# Designing a nanobody against SpoVG

The target is septation protein SpoVG from Eubacteriales.

Target sequence: MEITDIKLRKLFNEGPLEAIYSITFDNELALHDVKLVKKEEGYIVVMPNRRLSNGLFKDIVHPINSVFRDKISSQIVNFHKNSLSNSEITLK

Starting nanobody, numbered sequentially along the chain: EVKLVESGGGLVQPGGSLRLSCAASGSLDNFMATGWYRQTPGKQRDLVADITVGGSLNYGDSVKGRFTISRDNTKNTVYLQMNSLKPEDTAVYYCYGQDFRLRVYWGQGTQVTVSS

Predicted complex (target, then binder):
């Protein structure tokens, strides 16, 4: 499966939650509510999740292997970093 | 390793107040959600209150209006202010955190007893 589109849905200006993305696979399946969380040493990509009746959160959708999880994460993080870098250059 | 340590439990009369504290060994920003569950003997742990990374607050129906959850990021501490306590609030209170990989961390528990 290949990511064919990455769309920024929301950008936050405070807290560790930095952005919400939608991603499209193979021009056929869109995944919404993919969260980007900023940490001191980079980013974490959080899959769409929901609160269970016991109050805990569980993924609605997730990569079933680490290779695909890392592929998705790196592509979103690189897209985000490139978007920030381009904005800084443009504003000069 | 994440470590959560509760304090502030004890014996209190009906109508009284207690304040629970939960000190985390690391930054509270490592959690997608953090807060409190409680358990009485023979029952499952029930959500009392939590705070999400986005700042949303969630309370169990039986404590809404009486309990207030808060956090202090400079002390990496989560607080539960419990007012108008009832005998039904008697339980072991557990601090919890759920990280962004959805792993769940529990404290050791602190006993709260509401009795005349």
């Amino acid at each position: 499966m290949e990511i064919t589109d990455i769309k920024l849905r929301k950008l936050f200006n405070e807290g560790p939650l930095e952005a919400i993305y939608s991603i499209t696979f193979d021009n056929e399946l869109a995944l919404h509510d993919v969260k980007l969380v900023k940490k001191e040493e980079g980013y974490i990509v959080v899959m769409p999740n929901r609160r269970l009746s016991n109050g805990l959160f569980k993924d609605i959708v997730h990569p079933i292997n680490s290779v695909f999880r890392d592929k998705i994460s790196s592509q979103i993080v690189n897209f985000h970093k490139n978007s920030l870098s381009n904005s800084e250059i443009t504003l000069k | 390793e994440v470590k959560l340590v509760e304090s502030g439990g004890g014996l209190v009369q009906p109508g009284g107040s207690l304040r629970l504290s939960c000190a985390a060994s690391g930054s509270l920003d490592n959690f997608m959600a953090t807060g409190w569950y409680r358990q009485t003997p023979g029952k499952q742990r029930d959500l009392v209150a939590d705070i999400t990374v986005g700042g949303s607050l969630n309370y169990g129906d039986s404590v809404k209006g009486r309990f207030t959850i808060s956090r202090d990021n400079t002390k990496n501490t989560v607080y539960l202010q419990m007012n108008s306590l009832k005998p039904e609030d008697t339980a072991v209170y557990y601090c919890y955190g759920q990280d962004f990989r959805l792993r769940v961390y529990w404290g050791q528990g602190t006993q709260v007893t509401v009795s005349s």

Every structure here, and every effect on binding, is a computed prediction rather than a measurement.

## Contacts across the three CDRs

What happens if the nanobody's aspartate 29 goes to isoleucine and tyrosine 96 to asparagine? In the parent, the best design so far, Asp29 in CDR1 touches target Pro16, and Tyr96 in CDR3 rests on target Leu56. The mutant is predicted to bind more weakly. Ile29 still meets Pro16, but Asn96 only grazes Leu56, which also loses the nanobody's Tyr37. Uncovering that leucine may be the cost, though neither replacement is tested alone.

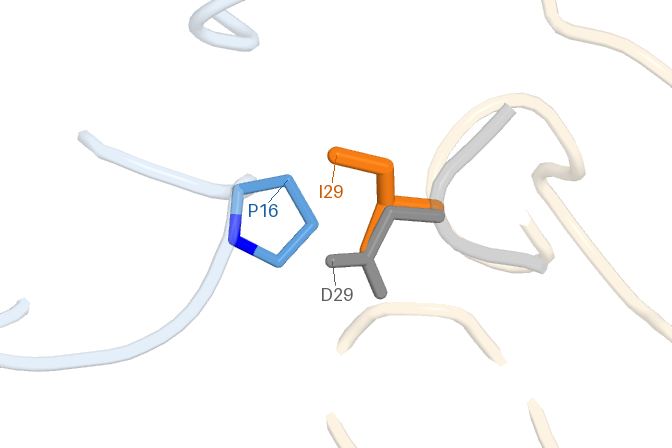
Aspartate 29 to isoleucine beside target Pro16, with the old side chain gray, the new one orange and target residues blue. Here and below, any dashes link polar atoms that lie close in one sampled model; some don't hold up in repeat predictions, and the text doesn't count them.

How about asparagine 58 to tyrosine, in CDR2, where the parent touches target Arg51? Predicted binding stays about the same, so the parent is kept. The tyrosine finds no lasting partner, suggesting that the original contact contributes little.

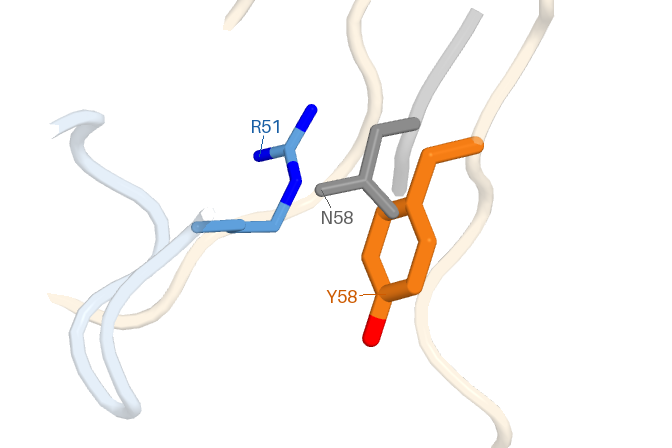
Asparagine 58 to tyrosine, with target Arg51.

What does glutamine 98 to phenylalanine do? This CDR3 glutamine lies against target Phe57 and hydrogen-bonds to its backbone. The replacement is predicted to impair binding severely. No reliable pose emerges, but a phenyl ring cannot make that hydrogen bond, a plausible cause.

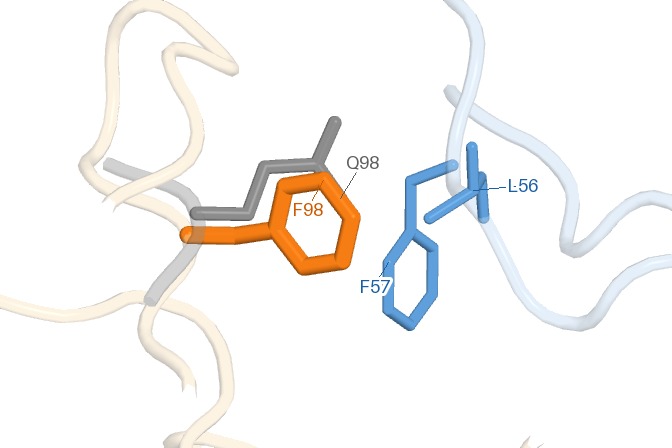
Glutamine 98 to phenylalanine, with target Leu56 and Phe57.

And glutamine 98 to isoleucine, together with valine 104 to methionine? Gln98 holds target Phe57, while Val104 touches neighboring Leu56. This mutant is predicted to bind far more weakly. Its placement is uncertain, and although the missing glutamine amide is a suspect, the methionine may contribute.

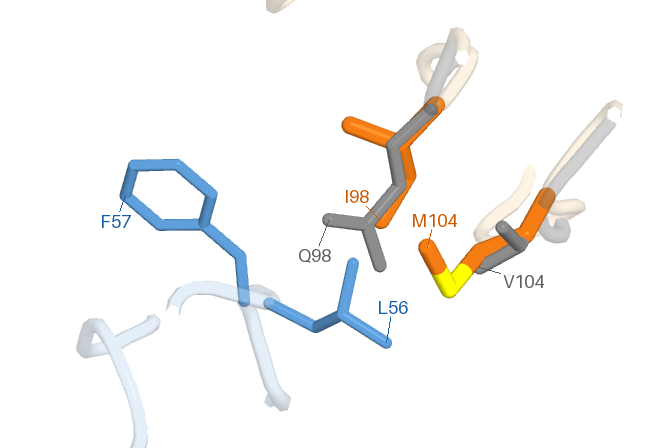
Glutamine 98 to isoleucine and valine 104 to methionine, laid onto the parent's pose near target Leu56 and Phe57.

## The middle of CDR3 and a CDR2 contact

What comes of changing phenylalanine 100 to tryptophan? The parent's ring sits on Val37 and Val46, both in target strands. The replacement is predicted to improve binding, and this mutant becomes the parent. Trp100 touches the same valines, and its broader ring probably covers their hydrophobic surface more fully.

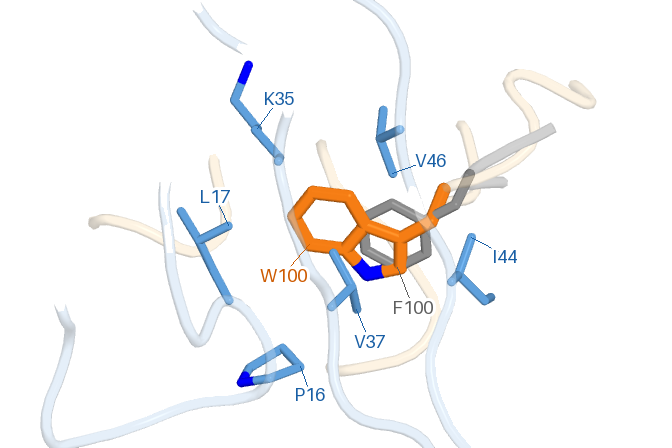
Phenylalanine 100 to tryptophan, with target residues including Val37, Ile44 and Val46.

How does asparagine 58 to tyrosine fare in this parent, where the asparagine still meets target Arg51? There is again no appreciable change in predicted binding, and Asn58 stays. The ring only brushes the arginine, apparently offering little in exchange.

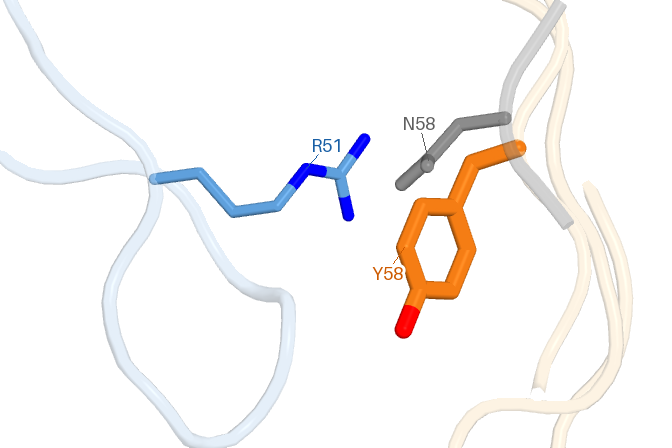
Asparagine 58 to tyrosine in the Trp100 parent, beside target Arg51.

What about arginine 101 to lysine, at a position now resting on target Ile44? The mutant is predicted to bind about as well as the parent, which is retained. Lysine keeps the positive charge but scarcely reaches Ile44, so that packing seems dispensable.

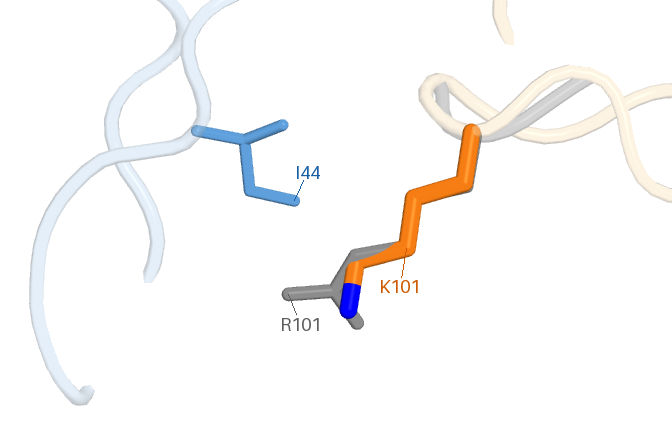
Arginine 101 to lysine, with target Ile44.

Next door, what is the effect of leucine 102 to phenylalanine? The leucine lies along the target strand at Phe57, Lys58 and Asp59. Tighter binding is predicted, and the replacement is carried forward. Phe102 keeps those partners and also reaches target Val46 and Asn49. The larger, flat side chain likely fills space between strands that leucine leaves open.

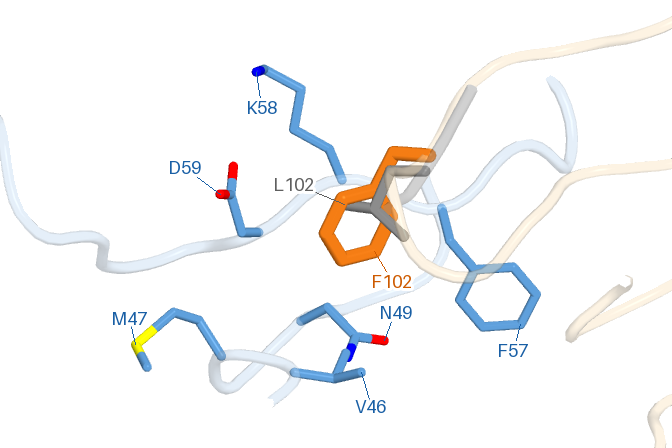
Leucine 102 to phenylalanine, with target Val46, Asn49 and Phe57 through Asp59.

## Around the target's Pro16, Arg51 and Phe57

What if aspartate 29 goes to leucine and glutamine 98 to leucine? The old residues touch target Pro16 and Phe57, respectively, with Gln98 supplying its backbone hydrogen bond. The pair is predicted to impair binding greatly. With no trustworthy pose, contacts cannot explain the result, though it fits the earlier losses of Gln98.

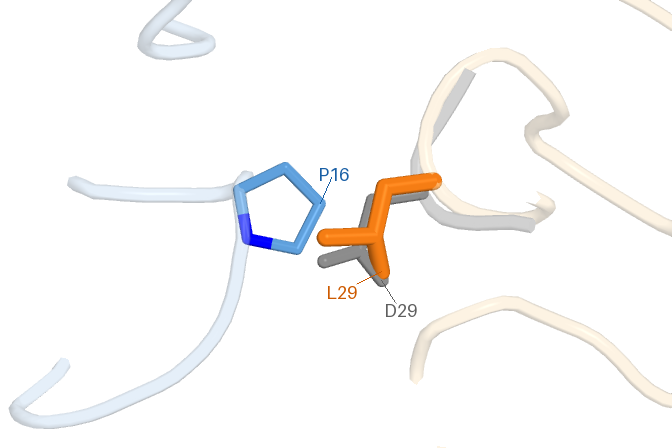
Aspartate 29 to leucine, laid onto the parent's pose beside target Pro16.

What follows from aspartate 50 to threonine plus tyrosine 96 to methionine? Asp50 in CDR2 forms a salt bridge with target Arg51, and Tyr96 rests on target Leu56. The mutant is predicted to bind more tightly and takes over as parent.

The salt bridge is gone and Thr50 only skims target Gly55, while Met96 keeps the Leu56 contact. The nanobody's framework Leu47 now meets target Asn54 and Gly55, and its Thr52 reaches target Phe57. Closer seating along this stretch may outweigh the lost charge pair, but the credit cannot be divided between the replacements.

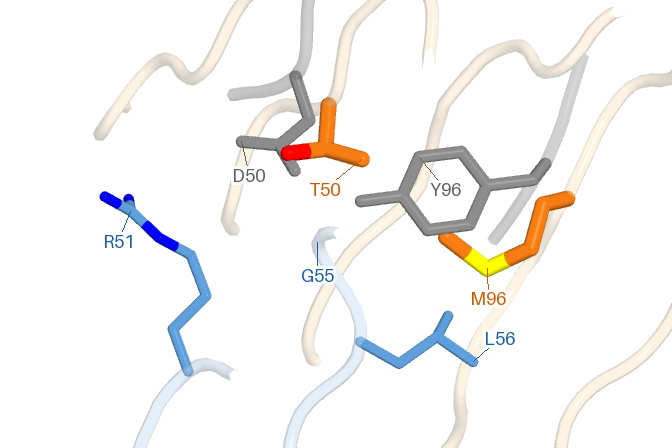
Tyrosine 96 to methionine and aspartate 50 to threonine, with target Arg51, Gly55 and Leu56.

## CDR3 along the target's strands

Where does tryptophan 100 to isoleucine lead? In this parent, the ring spans target Val37, Ile44 and Val46. The replacement is predicted to impair binding, so tryptophan stays. Ile100 loses Val37, and contacts shift elsewhere, with the nanobody's Arg101 leaving target Ile44. Since tryptophan also outperforms phenylalanine, this patch seems to reward breadth as well as hydrophobicity.

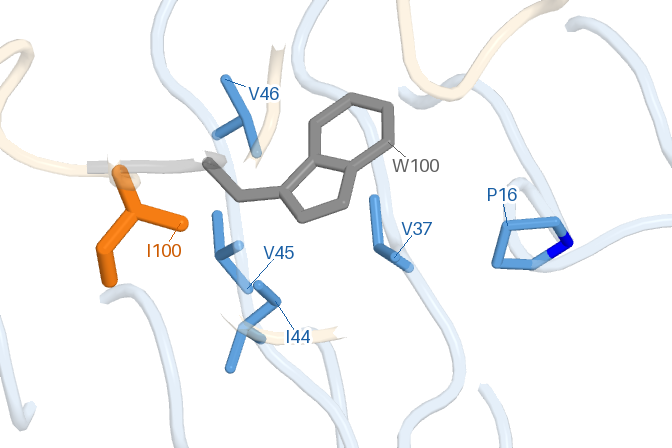
Tryptophan 100 to isoleucine, with target residues including Val37, Ile44 and Val46.

How does glutamine 98 to methionine compare, given the glutamine's packing and backbone hydrogen bond at target Phe57? The mutant is predicted to bind more weakly. Met98 packs against target Leu56 and Phe57 but lacks the hydrogen bond. Its flexible, unbranched chain resembles glutamine's, which may explain why it costs less than phenylalanine did.

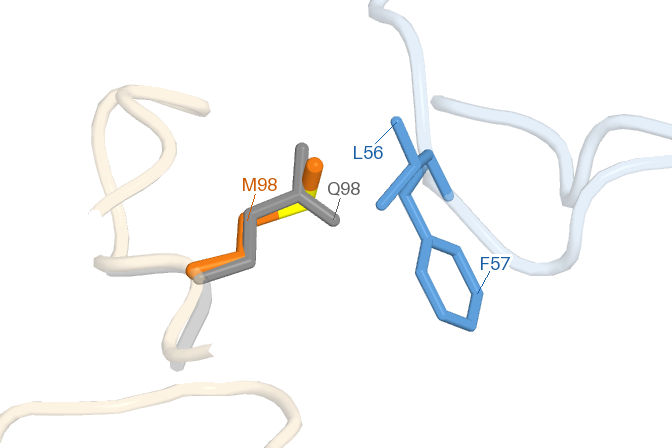
Glutamine 98 to methionine, with target Leu56 and Phe57.

And arginine 101 to alanine? Arg101 touches target Ile44, hydrogen-bonds to the backbone of target Val45 and sits near the like-charged target Arg69. Predicted binding is essentially unchanged, and the parent stands. Alanine makes no consistent contact, so relief from repulsion may offset the lost interactions, or these may simply matter little.

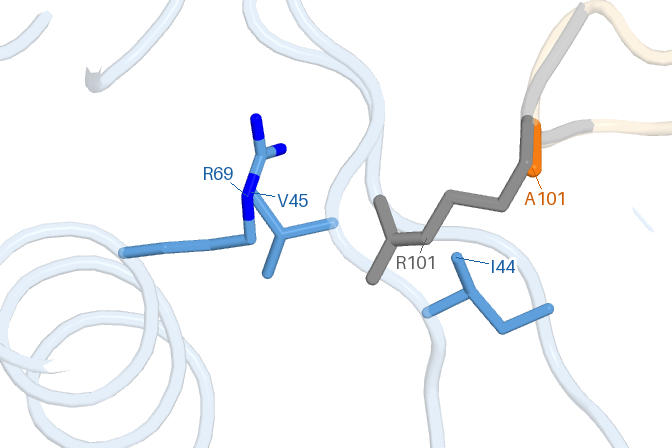
Arginine 101 to alanine, with target Ile44, Val45 and Arg69.

## CDR3 and the loops facing Pro16

What results from aspartate 29 to tryptophan with glutamine 98 to threonine? The parent uses these positions to touch target Pro16 and hydrogen-bond to target Phe57. Much weaker binding is predicted. Trp29 covers target Gly15 and Pro16, but Thr98 hardly reaches target Leu56 or Phe57, and the nanobody's Thr52 and Phe102 lose contacts on that strand. Threonine is polar but probably too short to stand in for glutamine, although the tryptophan could share the blame.

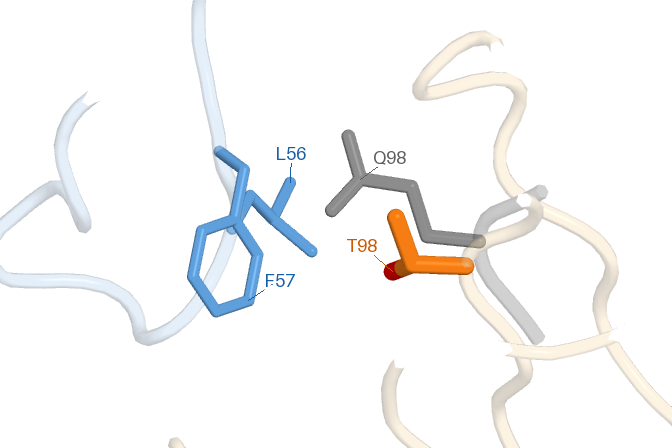
Glutamine 98 to threonine, with target Leu56 and Phe57.

What about arginine 101 to aspartate alongside phenylalanine 102 to tryptophan? Arg101 contacts target Ile44 and Val45 near Arg69, while Phe102 spans target Val46, Asn49 and Phe57 through Asp59. Together they are predicted to impair binding sharply. Asp101 finds no stable partner, not even Arg69, whereas Trp102 keeps the old contacts and adds a hydrogen bond to Asp59. These contacts do not explain so large a loss, and either replacement could be responsible.

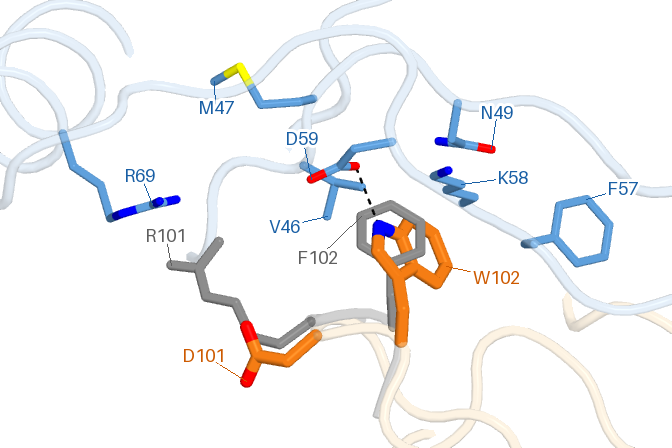
Phenylalanine 102 to tryptophan and arginine 101 to aspartate, with target residues including Val46, Phe57, Asp59 and Arg69.

What does valine 53 to leucine do in CDR2, where the valine touches target Pro16? The mutant is predicted to bind more weakly and is set aside. Leucine touches the same proline, so the contacts give no clear reason.

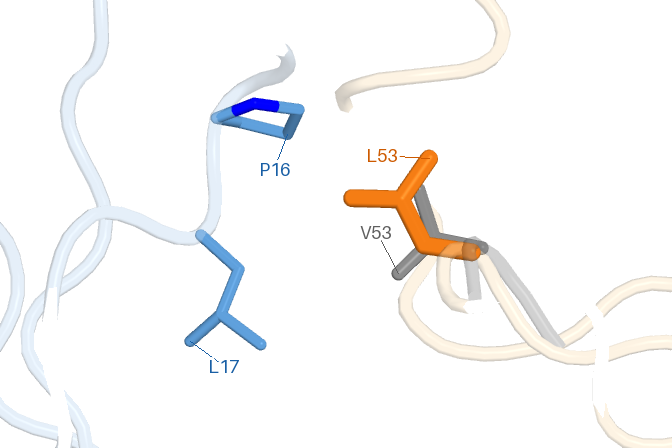
Valine 53 to leucine, with target Pro16 and Leu17.

## The whole interface

The best design carries aspartate 50 to threonine, tyrosine 96 to methionine, phenylalanine 100 to tryptophan and leucine 102 to phenylalanine. It is predicted to bind far more tightly than the starting nanobody, with a confidently modelled interface.

Final sequence: EVKLVESGGGLVQPGGSLRLSCAASGSLDNFMATGWYRQTPGKQRDLVATITVGGSLNYGDSVKGRFTISRDNTKNTVYLQMNSLKPEDTAVYYCMGQDWRFRVYWGQGTQVTVSS

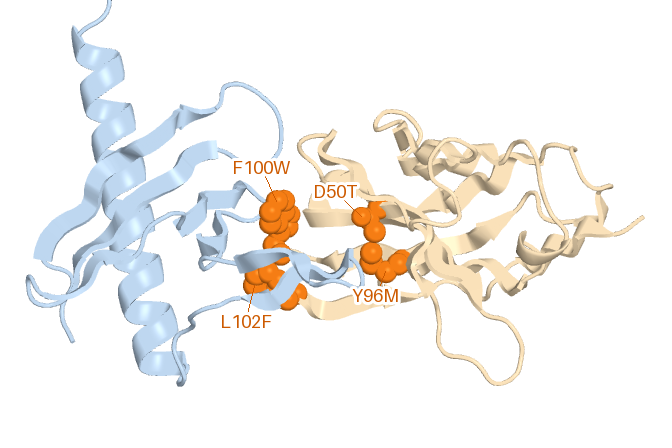
The final complex, with the target pale blue, the nanobody pale orange and the changed side chains as orange spheres.

## What SpoVG wants from a binder

The predictions favor a CDR3 that combines a backbone hydrogen bond with broad aromatic packing. Gln98 supplies that bond to target Phe57, and every mutant lacking this glutamine is predicted to bind more weakly. Tryptophan is the preferred residue tried at 100, over target Val37, Ile44 and Val46, while phenylalanine at 102 bridges target Val46, Asn49 and Phe57 through Asp59.

The models also favor keeping target Leu56 covered, here by the nanobody's Met96 and Val104. Met96 is supported only in combination with Thr50, a pairing that does without the salt bridge to target Arg51. Nanobody position 58 tolerates tyrosine, and 101 tolerates lysine or alanine, with no predicted gain.

On this computed evidence, avoid replacing Gln98, shrinking Trp100, swapping Val53 for leucine, or introducing the pairs Ile29 with Asn96 and Asp101 with Trp102.